Engineer: The target is the HTH-type transcriptional repressor SmtB from Clostridia: MNQDDLAVKIFKALGHPVRFKIMKFLCNGPKCVCKLNEEFEYSQANLSQHLRILKDAGLVKNEKVGLEVHYRLYNDNVKNIVDNVEKYVLDYVNNIKETGLV

The starting binder is a nanobody: EVQLVESGGGLVQPGGSLRLSCAASGFSVRLNLMSWVRQAPGKGLEWIGRIYFSGTTEYNPSLKSLVTISRDNSKNTLYLQMNSLRAEDTATYYCATLQFDEDTDELEIYWGQGTTVTVSS

Predicted complex (target, then binder):
Amino acid sequence: MNQDDLAVKIFKALGHPVRFKIMKFLCNGPKCVCKLNEEFEYSQANLSQHLRILKDAGLVKNEKVGLEVHYRLYNDNVKNIVDNVEKYVLDYVNNIKETGLV
Amino acid sequence: EVQLVESGGGLVQPGGSLRLSCAASGFSVRLNLMSWVRQAPGKGLEWIGRIYFSGTTEYNPSLKSLVTISRDNSKNTLYLQMNSLRAEDTATYYCATLQFDEDTDELEIYWGQGTTVTVSS
């Protein structure tokens, strides 16, 4: 798997509404699976499959804390990827609406 | 339904401080970009600052020393702390966010109704 294939794997993992929302939620710090389940009750029922896809892409990591499993962003570089996407969306909207107010 | 309701405005003396609130419903403050904007009487809109879903903040350079944006995710509420207020800070203050609007099929800016701050002796 070359460097481009790895980059594509990362984008494919992020290219799902549920998985991107998980990434946004984890930007605010580590969360237990119970807290994630509460946040995503109206989304796809298979939260564990989405978390596995993100973990396999190197975007999140998990750890046991007592009897709970907690998830977090893999590192600050991953947080920066998510941040930069939001900033670009803002730039896109501001250009189309010809505004700088958001 | 997306709804934003600002509060906490009123009369304050020069040099004073004030904290404005923006109660959000229909979406999660923790997952969305939020902004503060103001409009002084007879003037255009002026961007104050924003908070990204990650918690990162950005401010209008001219106001950066006077304002702080924060949020309480458990109350789904955005805040604007203003210090060392001057007469020129008299304005209506609005919070705003971006949301997809199913009726227009576009990303739209949603605004609250605003809360008025008057800085006067």
């Amino acid at each position: 798997m070359n460097q481009d294939d790895l980059a594509v794997k990362i984008f494919k993992a992020l290219g799902h509404p549920v998985r991107f929302k998980i990434m946004k939620f984890l930007c605010n710090g580590p969360k237990c699976v119970c807290k994630l389940n509460e946040e995503f009750e109206y989304s796809q029922a298979n939260l564990s499959q989405h978390l596995r896809i993100l973990k396999d892409a190197g975007l999140v990591k998990n750890e046991k804390v007592g009897l709970e499993v907690h998830y977090r962003l893999y590192n600050d570089n991953v947080k920066n990827i998510v941040d930069n996407v939001e900033k670009y969306v803002l730039d896109y909207v501001n250009n189309i609406k010809e505004t700088g107010l958001v | 339904e997306v709804q934003l309701v600002e509060s906490g405005g009123g009369l304050v003396q020069p040099g004073g401080s004030l904290r404005l609130s923006c109660a959000a419903s229909g979406f999660s403050v923790r997952l969305n970009l939020m902004s503060w904007v103001r409009q002084a009487p007879g003037k255009g809109l002026e961007w104050i600052g924003r908070i990204y879903f990650s918690g990162t903040t950005e401010y209008n350079p001219s106001l950066k020393s006077l304002v702080t944006i924060s949020r309480d995710n458990s109350k789904n509420t955005l805040y604007l702390q203003m210090n060392s207020l001057r007469a020129e800070d008299t304005a209506t203050y609005y919070c705003a966010t971006l949301q997809f609007d199913e009726d227009t099929d576009e990303l739209e800016i949603y605004w609250g109704q605003g809360t008025t701050v008057t800085v006067s002796s």

Where do they meet, numbering each chain sequentially?

Analyst: The binder's CDR1 lies against target Lys24 and Phe25, CDR2 against the helix carrying Asp83, Glu86, Lys87 and Leu90, and CDR3 against Val93 and Lys97. The target's tail, Leu101 and Val102, rests among framework and CDR residues. All structures and outcomes here are computed, with no assay behind them.

Engineer: What is the expected outcome of phenylalanine in place of Tyr52, a CDR2 residue lying against target Glu86, Lys87 and Leu90?

Analyst: Probably unchanged binding. The ring keeps those neighbours, so the hydroxyl seems dispensable. Only improvements carry forward, so the start remains the working design.

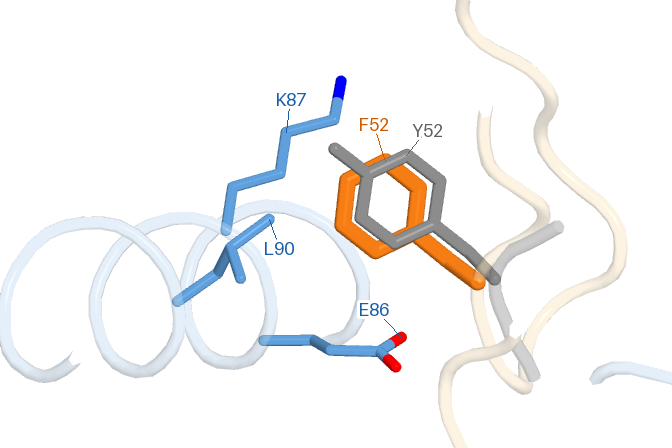
Phenylalanine (orange) in place of Tyr52 (gray), with target Glu86, Lys87 and Leu90 (blue). Only one of the repeated predictions is pictured each time, with dashes for its possible hydrogen bonds; the description keeps to bonds found in a majority of the models.

Engineer: In CDR2, Arg50 touches target Leu90 and hydrogen-bonds to the backbone of Val102. Does tryptophan in its place weaken the interaction?

Analyst: Yes, the predicted interaction is far weaker. No reliable pose emerges, but a rigid ring plausibly cannot reproduce arginine's reach to the tail.

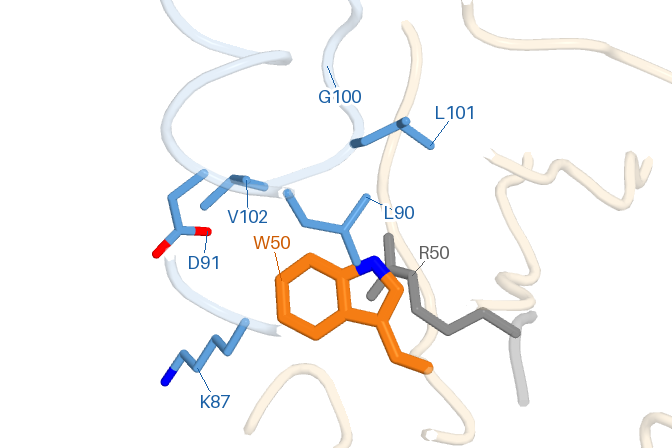
Tryptophan in place of Arg50, with target Leu90, Asp91 and Val102.

Engineer: Evaluate isoleucine in place of Ser54, which sits in CDR2, touching target Cys27 and hydrogen-bonding to Asp83.

Analyst: Predicted affinity decreases. Isoleucine touches target Cys27, Lys79 and Asp83, and binder Arg30 gains a salt bridge to target Glu39. These apparently cannot make up for serine's hydrogen bond.

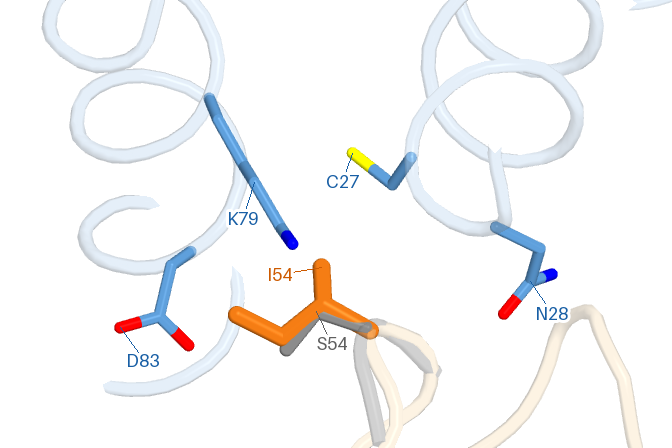
Isoleucine in place of Ser54, with target Cys27, Lys79 and Asp83.

Engineer: Ser35 in CDR1 rests on target Val102 and hydrogen-bonds to its backbone. Is threonine in its place an upgrade?

Analyst: No, more of a predicted sidegrade. Threonine touches Val102 without the hydrogen bond, and binder Leu33 loses contact with that valine, at no evident cost.

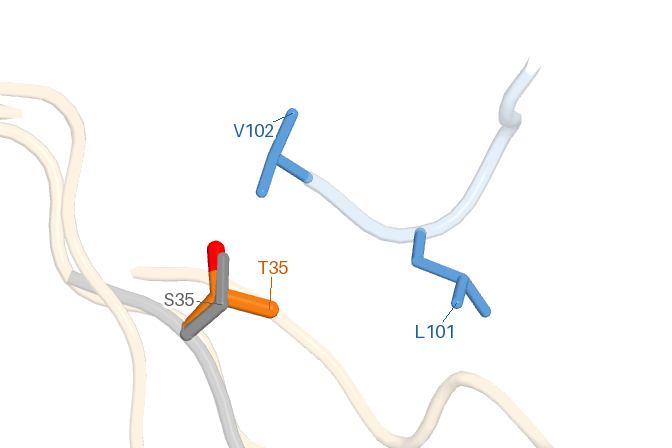
Threonine in place of Ser35, with target Leu101 and Val102.

Engineer: What is expected from phenylalanine in place of Glu58, a CDR2 residue that only grazes target Lys87?

Analyst: Diminished binding is predicted, with no dependable pose. Even with so little contact, a negative charge near that lysine may be useful.

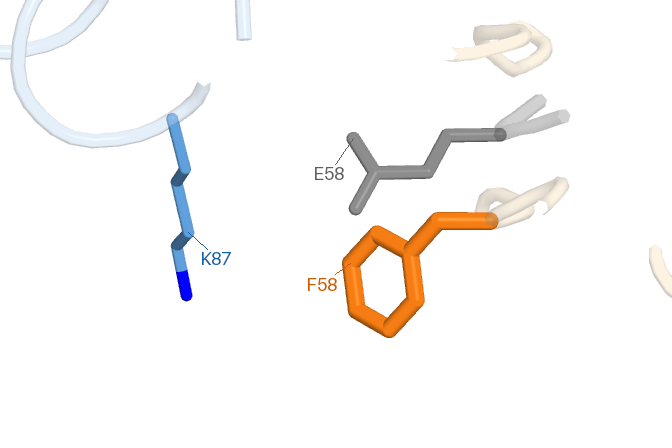
Phenylalanine in place of Glu58, with target Lys87.

Engineer: Does methionine in place of Arg50, the binder's link to target Leu90 and the Val102 backbone, weaken the interaction?

Analyst: Yes, severely in the prediction, and the binder's placement is uncertain. Methionine is long and flexible, which suggests that arginine's charge or hydrogen bonding is what is missing.

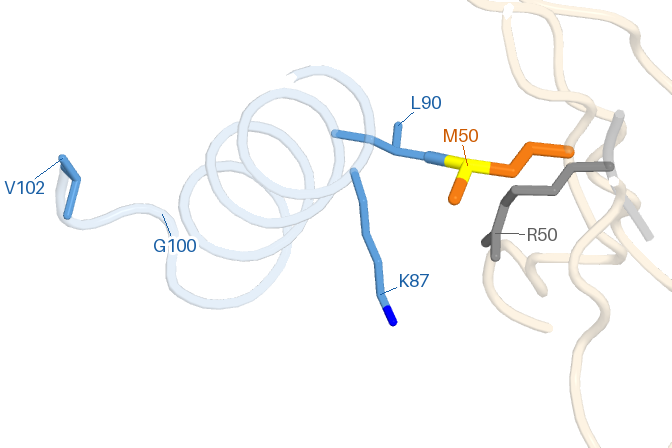
Methionine in place of Arg50, with target Leu90 and Val102.

Engineer: Evaluate tryptophan in place of binder Glu58, at the fringe of target Lys87.

Analyst: Computed affinity decreases. Tryptophan finds no stable partner, and binder Leu33, Val37 and Leu45 lose contacts with the tail. Leu33 now meets target Glu86, while binder Arg50 sits against target Lys87. Removing the acid may leave those positive charges unbalanced.

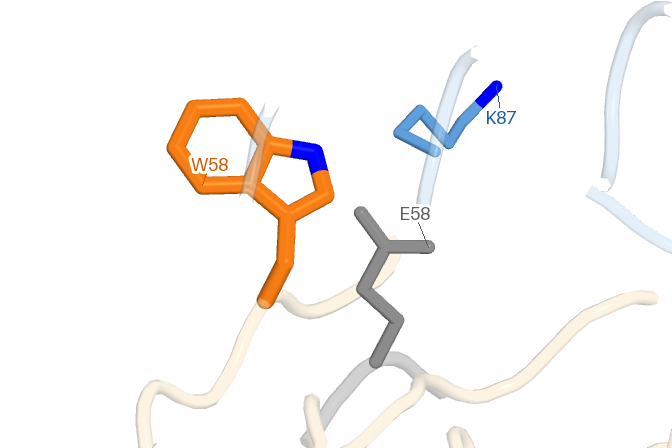
Tryptophan in place of Glu58, with target Lys87.

Engineer: Is alanine in place of Arg50 an upgrade? The arginine meets target Leu90 and the Val102 backbone.

Analyst: No, a large predicted downgrade, without a trustworthy pose. Aromatic, flexible and small replacements all fare badly, pointing to a need for arginine's charged, hydrogen-bonding tip.

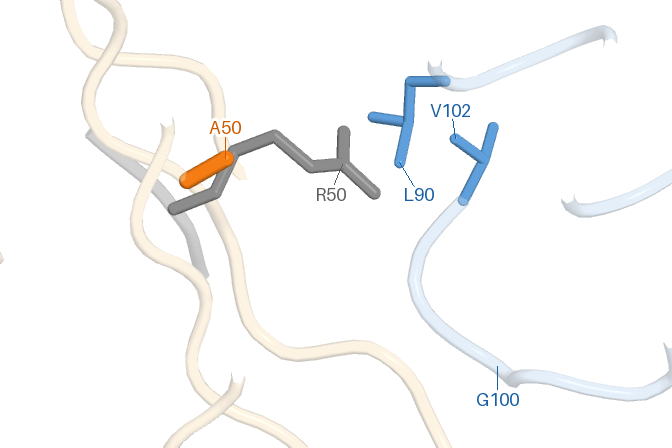
Alanine in place of Arg50, with target Leu90, Gly100 and Val102.

Engineer: What should we expect from asparagine in place of Ser54, which touches target Cys27 and bonds to Asp83?

Analyst: Expected binding is diminished. The geometry is unresolved, but polarity alone seems insufficient: serine's short reach may matter too.

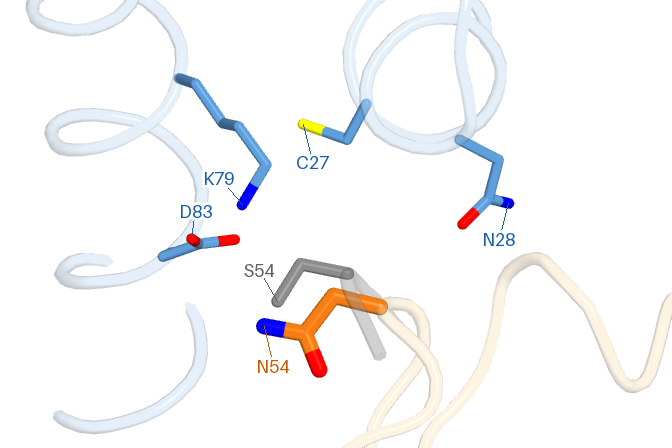
Asparagine in place of Ser54, with target Cys27 and Asp83.

Engineer: Ile109 in CDR3 leans on target Val102. Does leucine in its place weaken the interaction?

Analyst: Yes, it weakens the modelled interaction. Leucine branches differently and might fit the tail less well, though there is no credible pose to show it.

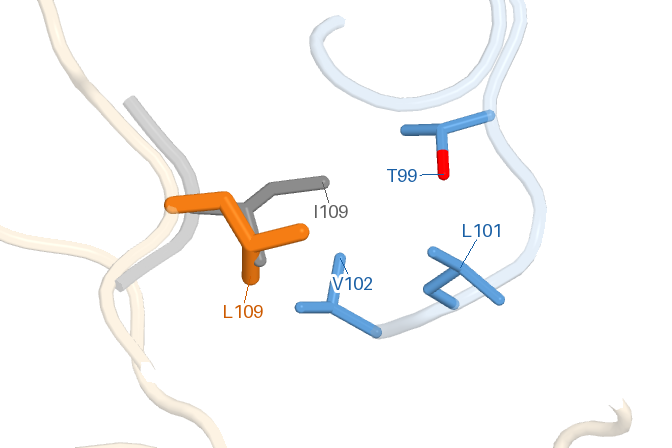
Leucine in place of Ile109, with target Thr99, Leu101 and Val102.

Engineer: Evaluate alanine in place of Phe53. This CDR2 residue touches target Lys24, Cys27, Val82 and Glu86, and its backbone hydrogen-bonds to Asn28 and Glu86.

Analyst: Predicted affinity increases, and Ala53 enters the working design. Of those contacts it keeps only Lys24 and the backbone bond to Glu86, while binder Leu33 leaves target Val102. The contacts do not explain the gain; perhaps the ring crowds the helices.

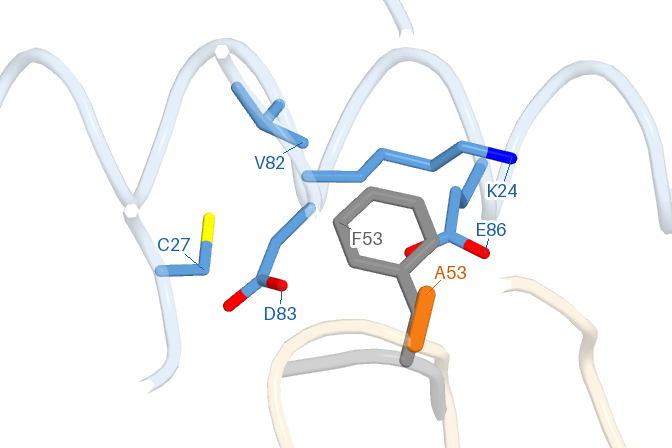
Alanine in place of Phe53, with target Lys24, Cys27, Val82 and Glu86.

Engineer: Leu98 in CDR3 contacts target Val93 and Val102. Is tryptophan in its place an upgrade?

Analyst: No, a computed sidegrade, so leucine stays. Tryptophan adds target Lys97 and Thr99, and binder Leu33 regains target Val102, but binder Glu108 loses its salt bridge to Lys97. The changes may cancel.

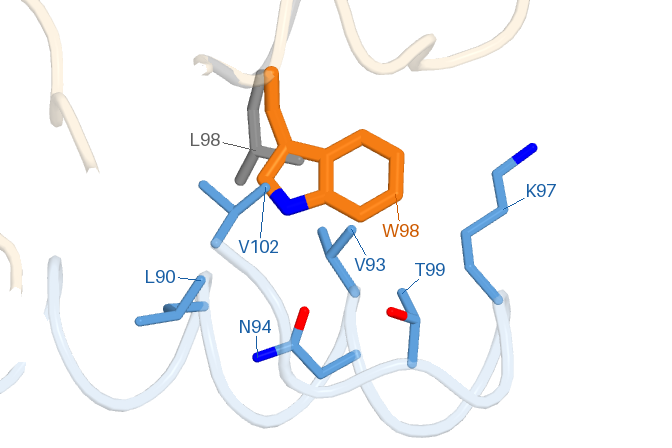
Tryptophan in place of Leu98, with target Val93, Lys97, Thr99 and Val102.

Engineer: What is the expected outcome of asparagine in place of Ala53, which touches target Lys24 and bonds through its backbone to Glu86?

Analyst: Probably unchanged binding, so alanine stays. Asn53 adds hydrogen bonds to the Lys24 backbone and target Asn28. Among other shifts, binder Arg71 loses its bond to Asn28 and binder Arg50 nears the like-charged target Lys87, possibly offsetting the gains.

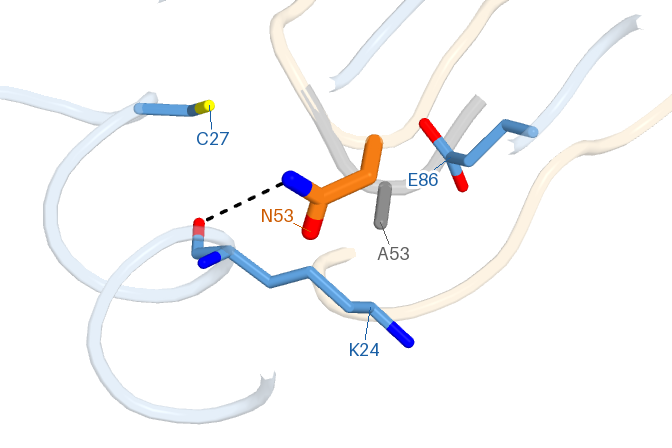
Asparagine in place of Ala53, with target Lys24, Cys27 and Glu86.

Engineer: Leu107 in CDR3 rests on target Val93, its backbone hydrogen-bonded to Lys97. Does valine in its place weaken the interaction?

Analyst: No, the predicted interaction tightens, and Val107 joins the working design. It keeps Val93 but loses the backbone bond, and binder Val37 and Trp111 leave target Leu101. A shorter side chain may sit more easily against the helix, though the contacts give no clear reason.

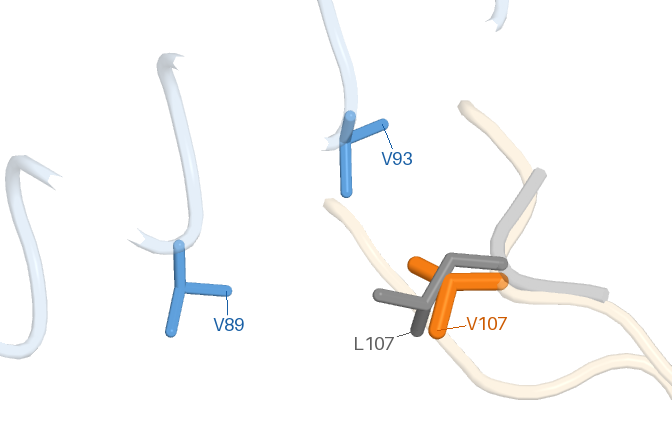
Valine in place of Leu107, with target Val89 and Val93.

Engineer: Evaluate arginine in place of Tyr52, which in this round lies against target Glu86 and Lys87.

Analyst: Modelled affinity decreases. Arginine keeps both, reaches target Leu90 and forms a salt bridge with Asp83. Other contacts shift too, and binder Thr56 loses a hydrogen bond to Asp83. The salt bridge may be poor compensation for that bond and the aromatic ring.

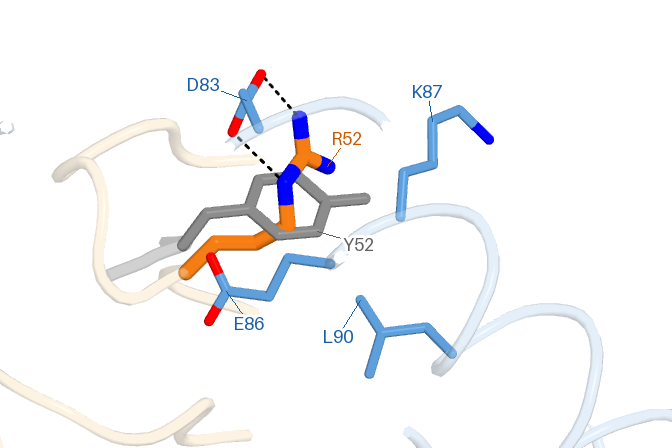
Arginine in place of Tyr52, with target Asp83, Glu86, Lys87 and Leu90.

Engineer: Ser54 now touches target Cys27 and Lys79 and bonds to Asp83. Is glutamine in its place an upgrade?

Analyst: No, a large predicted downgrade. Glutamine hydrogen-bonds to Lys79 and still touches Cys27 and Asp83, but neither it nor binder Thr56 bonds to that aspartate. Larger residues here appear to disrupt a close polar fit.

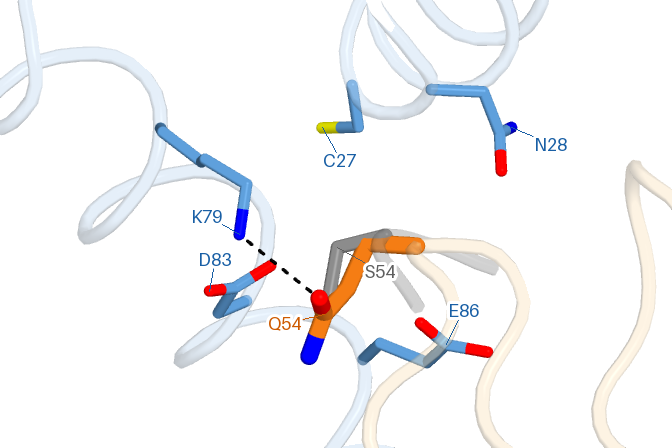
Glutamine in place of Ser54, with target Cys27, Lys79 and Asp83.

Engineer: Arg30 in CDR1 lies on target Phe25 and forms a salt bridge with Glu39. What is expected from glycine in its place?

Analyst: Improved binding is predicted, and the working design takes this mutation. Glycine only brushes target Asn28, but binder Ser54 and Val107 gain backbone hydrogen bonds to target Glu86 and Lys97, respectively. Less bulk or more flexibility may let the binder settle better.

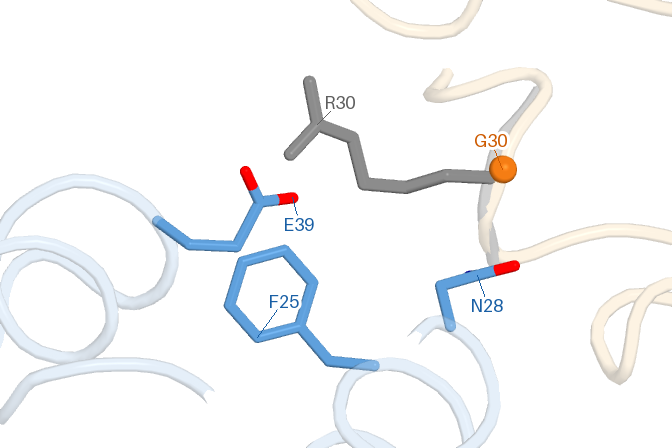
Glycine in place of Arg30, with target Phe25, Asn28 and Glu39.

Engineer: Does aspartate in place of Tyr52, currently against target Glu86, Lys87 and Leu90, weaken the interaction?

Analyst: Yes, the predicted weakening is large, and no convincing pose forms. Aspartate lacks the ring's surface and may be repelled by target Asp83 and Glu86.

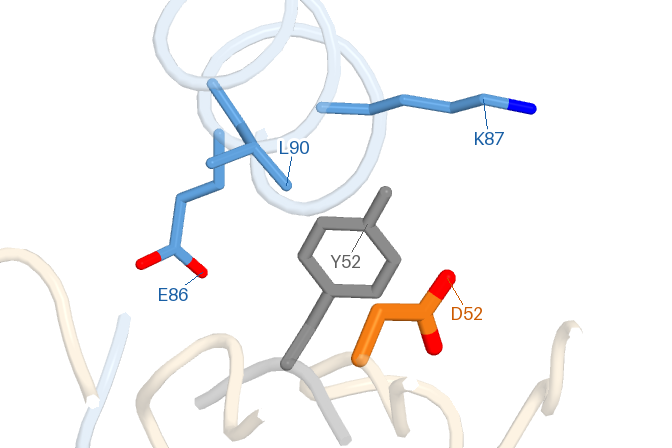
Aspartate in place of Tyr52, with target Glu86, Lys87 and Leu90.

Engineer: Which variant ranks highest overall?

Analyst: The one with glycine in place of Arg30, alanine in place of Phe53 and valine in place of Leu107. Its predicted binding is far better than the start's, with moderate confidence in the interface. Its sequence is: EVQLVESGGGLVQPGGSLRLSCAASGFSVGLNLMSWVRQAPGKGLEWIGRIYASGTTEYNPSLKSLVTISRDNSKNTLYLQMNSLRAEDTATYYCATLQFDEDTDEVEIYWGQGTTVTVSS

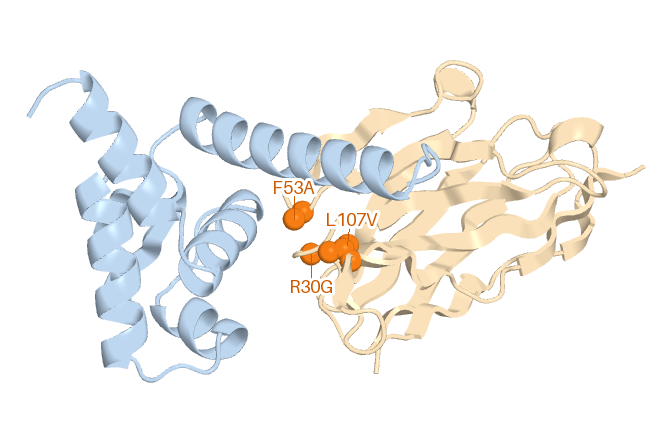
The final complex, with the target pale blue, the binder pale orange and the changes at positions 30, 53 and 107 as orange spheres.

Engineer: What does this target want from a binder?

Analyst: The predictions favor holding the target's tail with binder Arg50 bonded to its backbone, and Leu45, Trp47 and Ile109 supplying hydrophobic contact. Along the helix, they favor an aromatic ring at binder position 52, Ser54 and Thr56 bonded to target Asp83, and an acid at 58 facing target Lys87. Binder Leu31 covers target Lys24 and Phe25, and binder Glu106 and Glu108 pair with target Lys97, though these positions, like 45, 47 and 56, are not varied.

Elsewhere on the binder they favor compact residues: glycine at 30, alanine or asparagine at 53, and valine at 107. They argue against replacing Arg50, enlarging Ser54, or placing a charge at 52, an aromatic at 58 or leucine at 109. Extra contacts alone do not promise better predicted binding.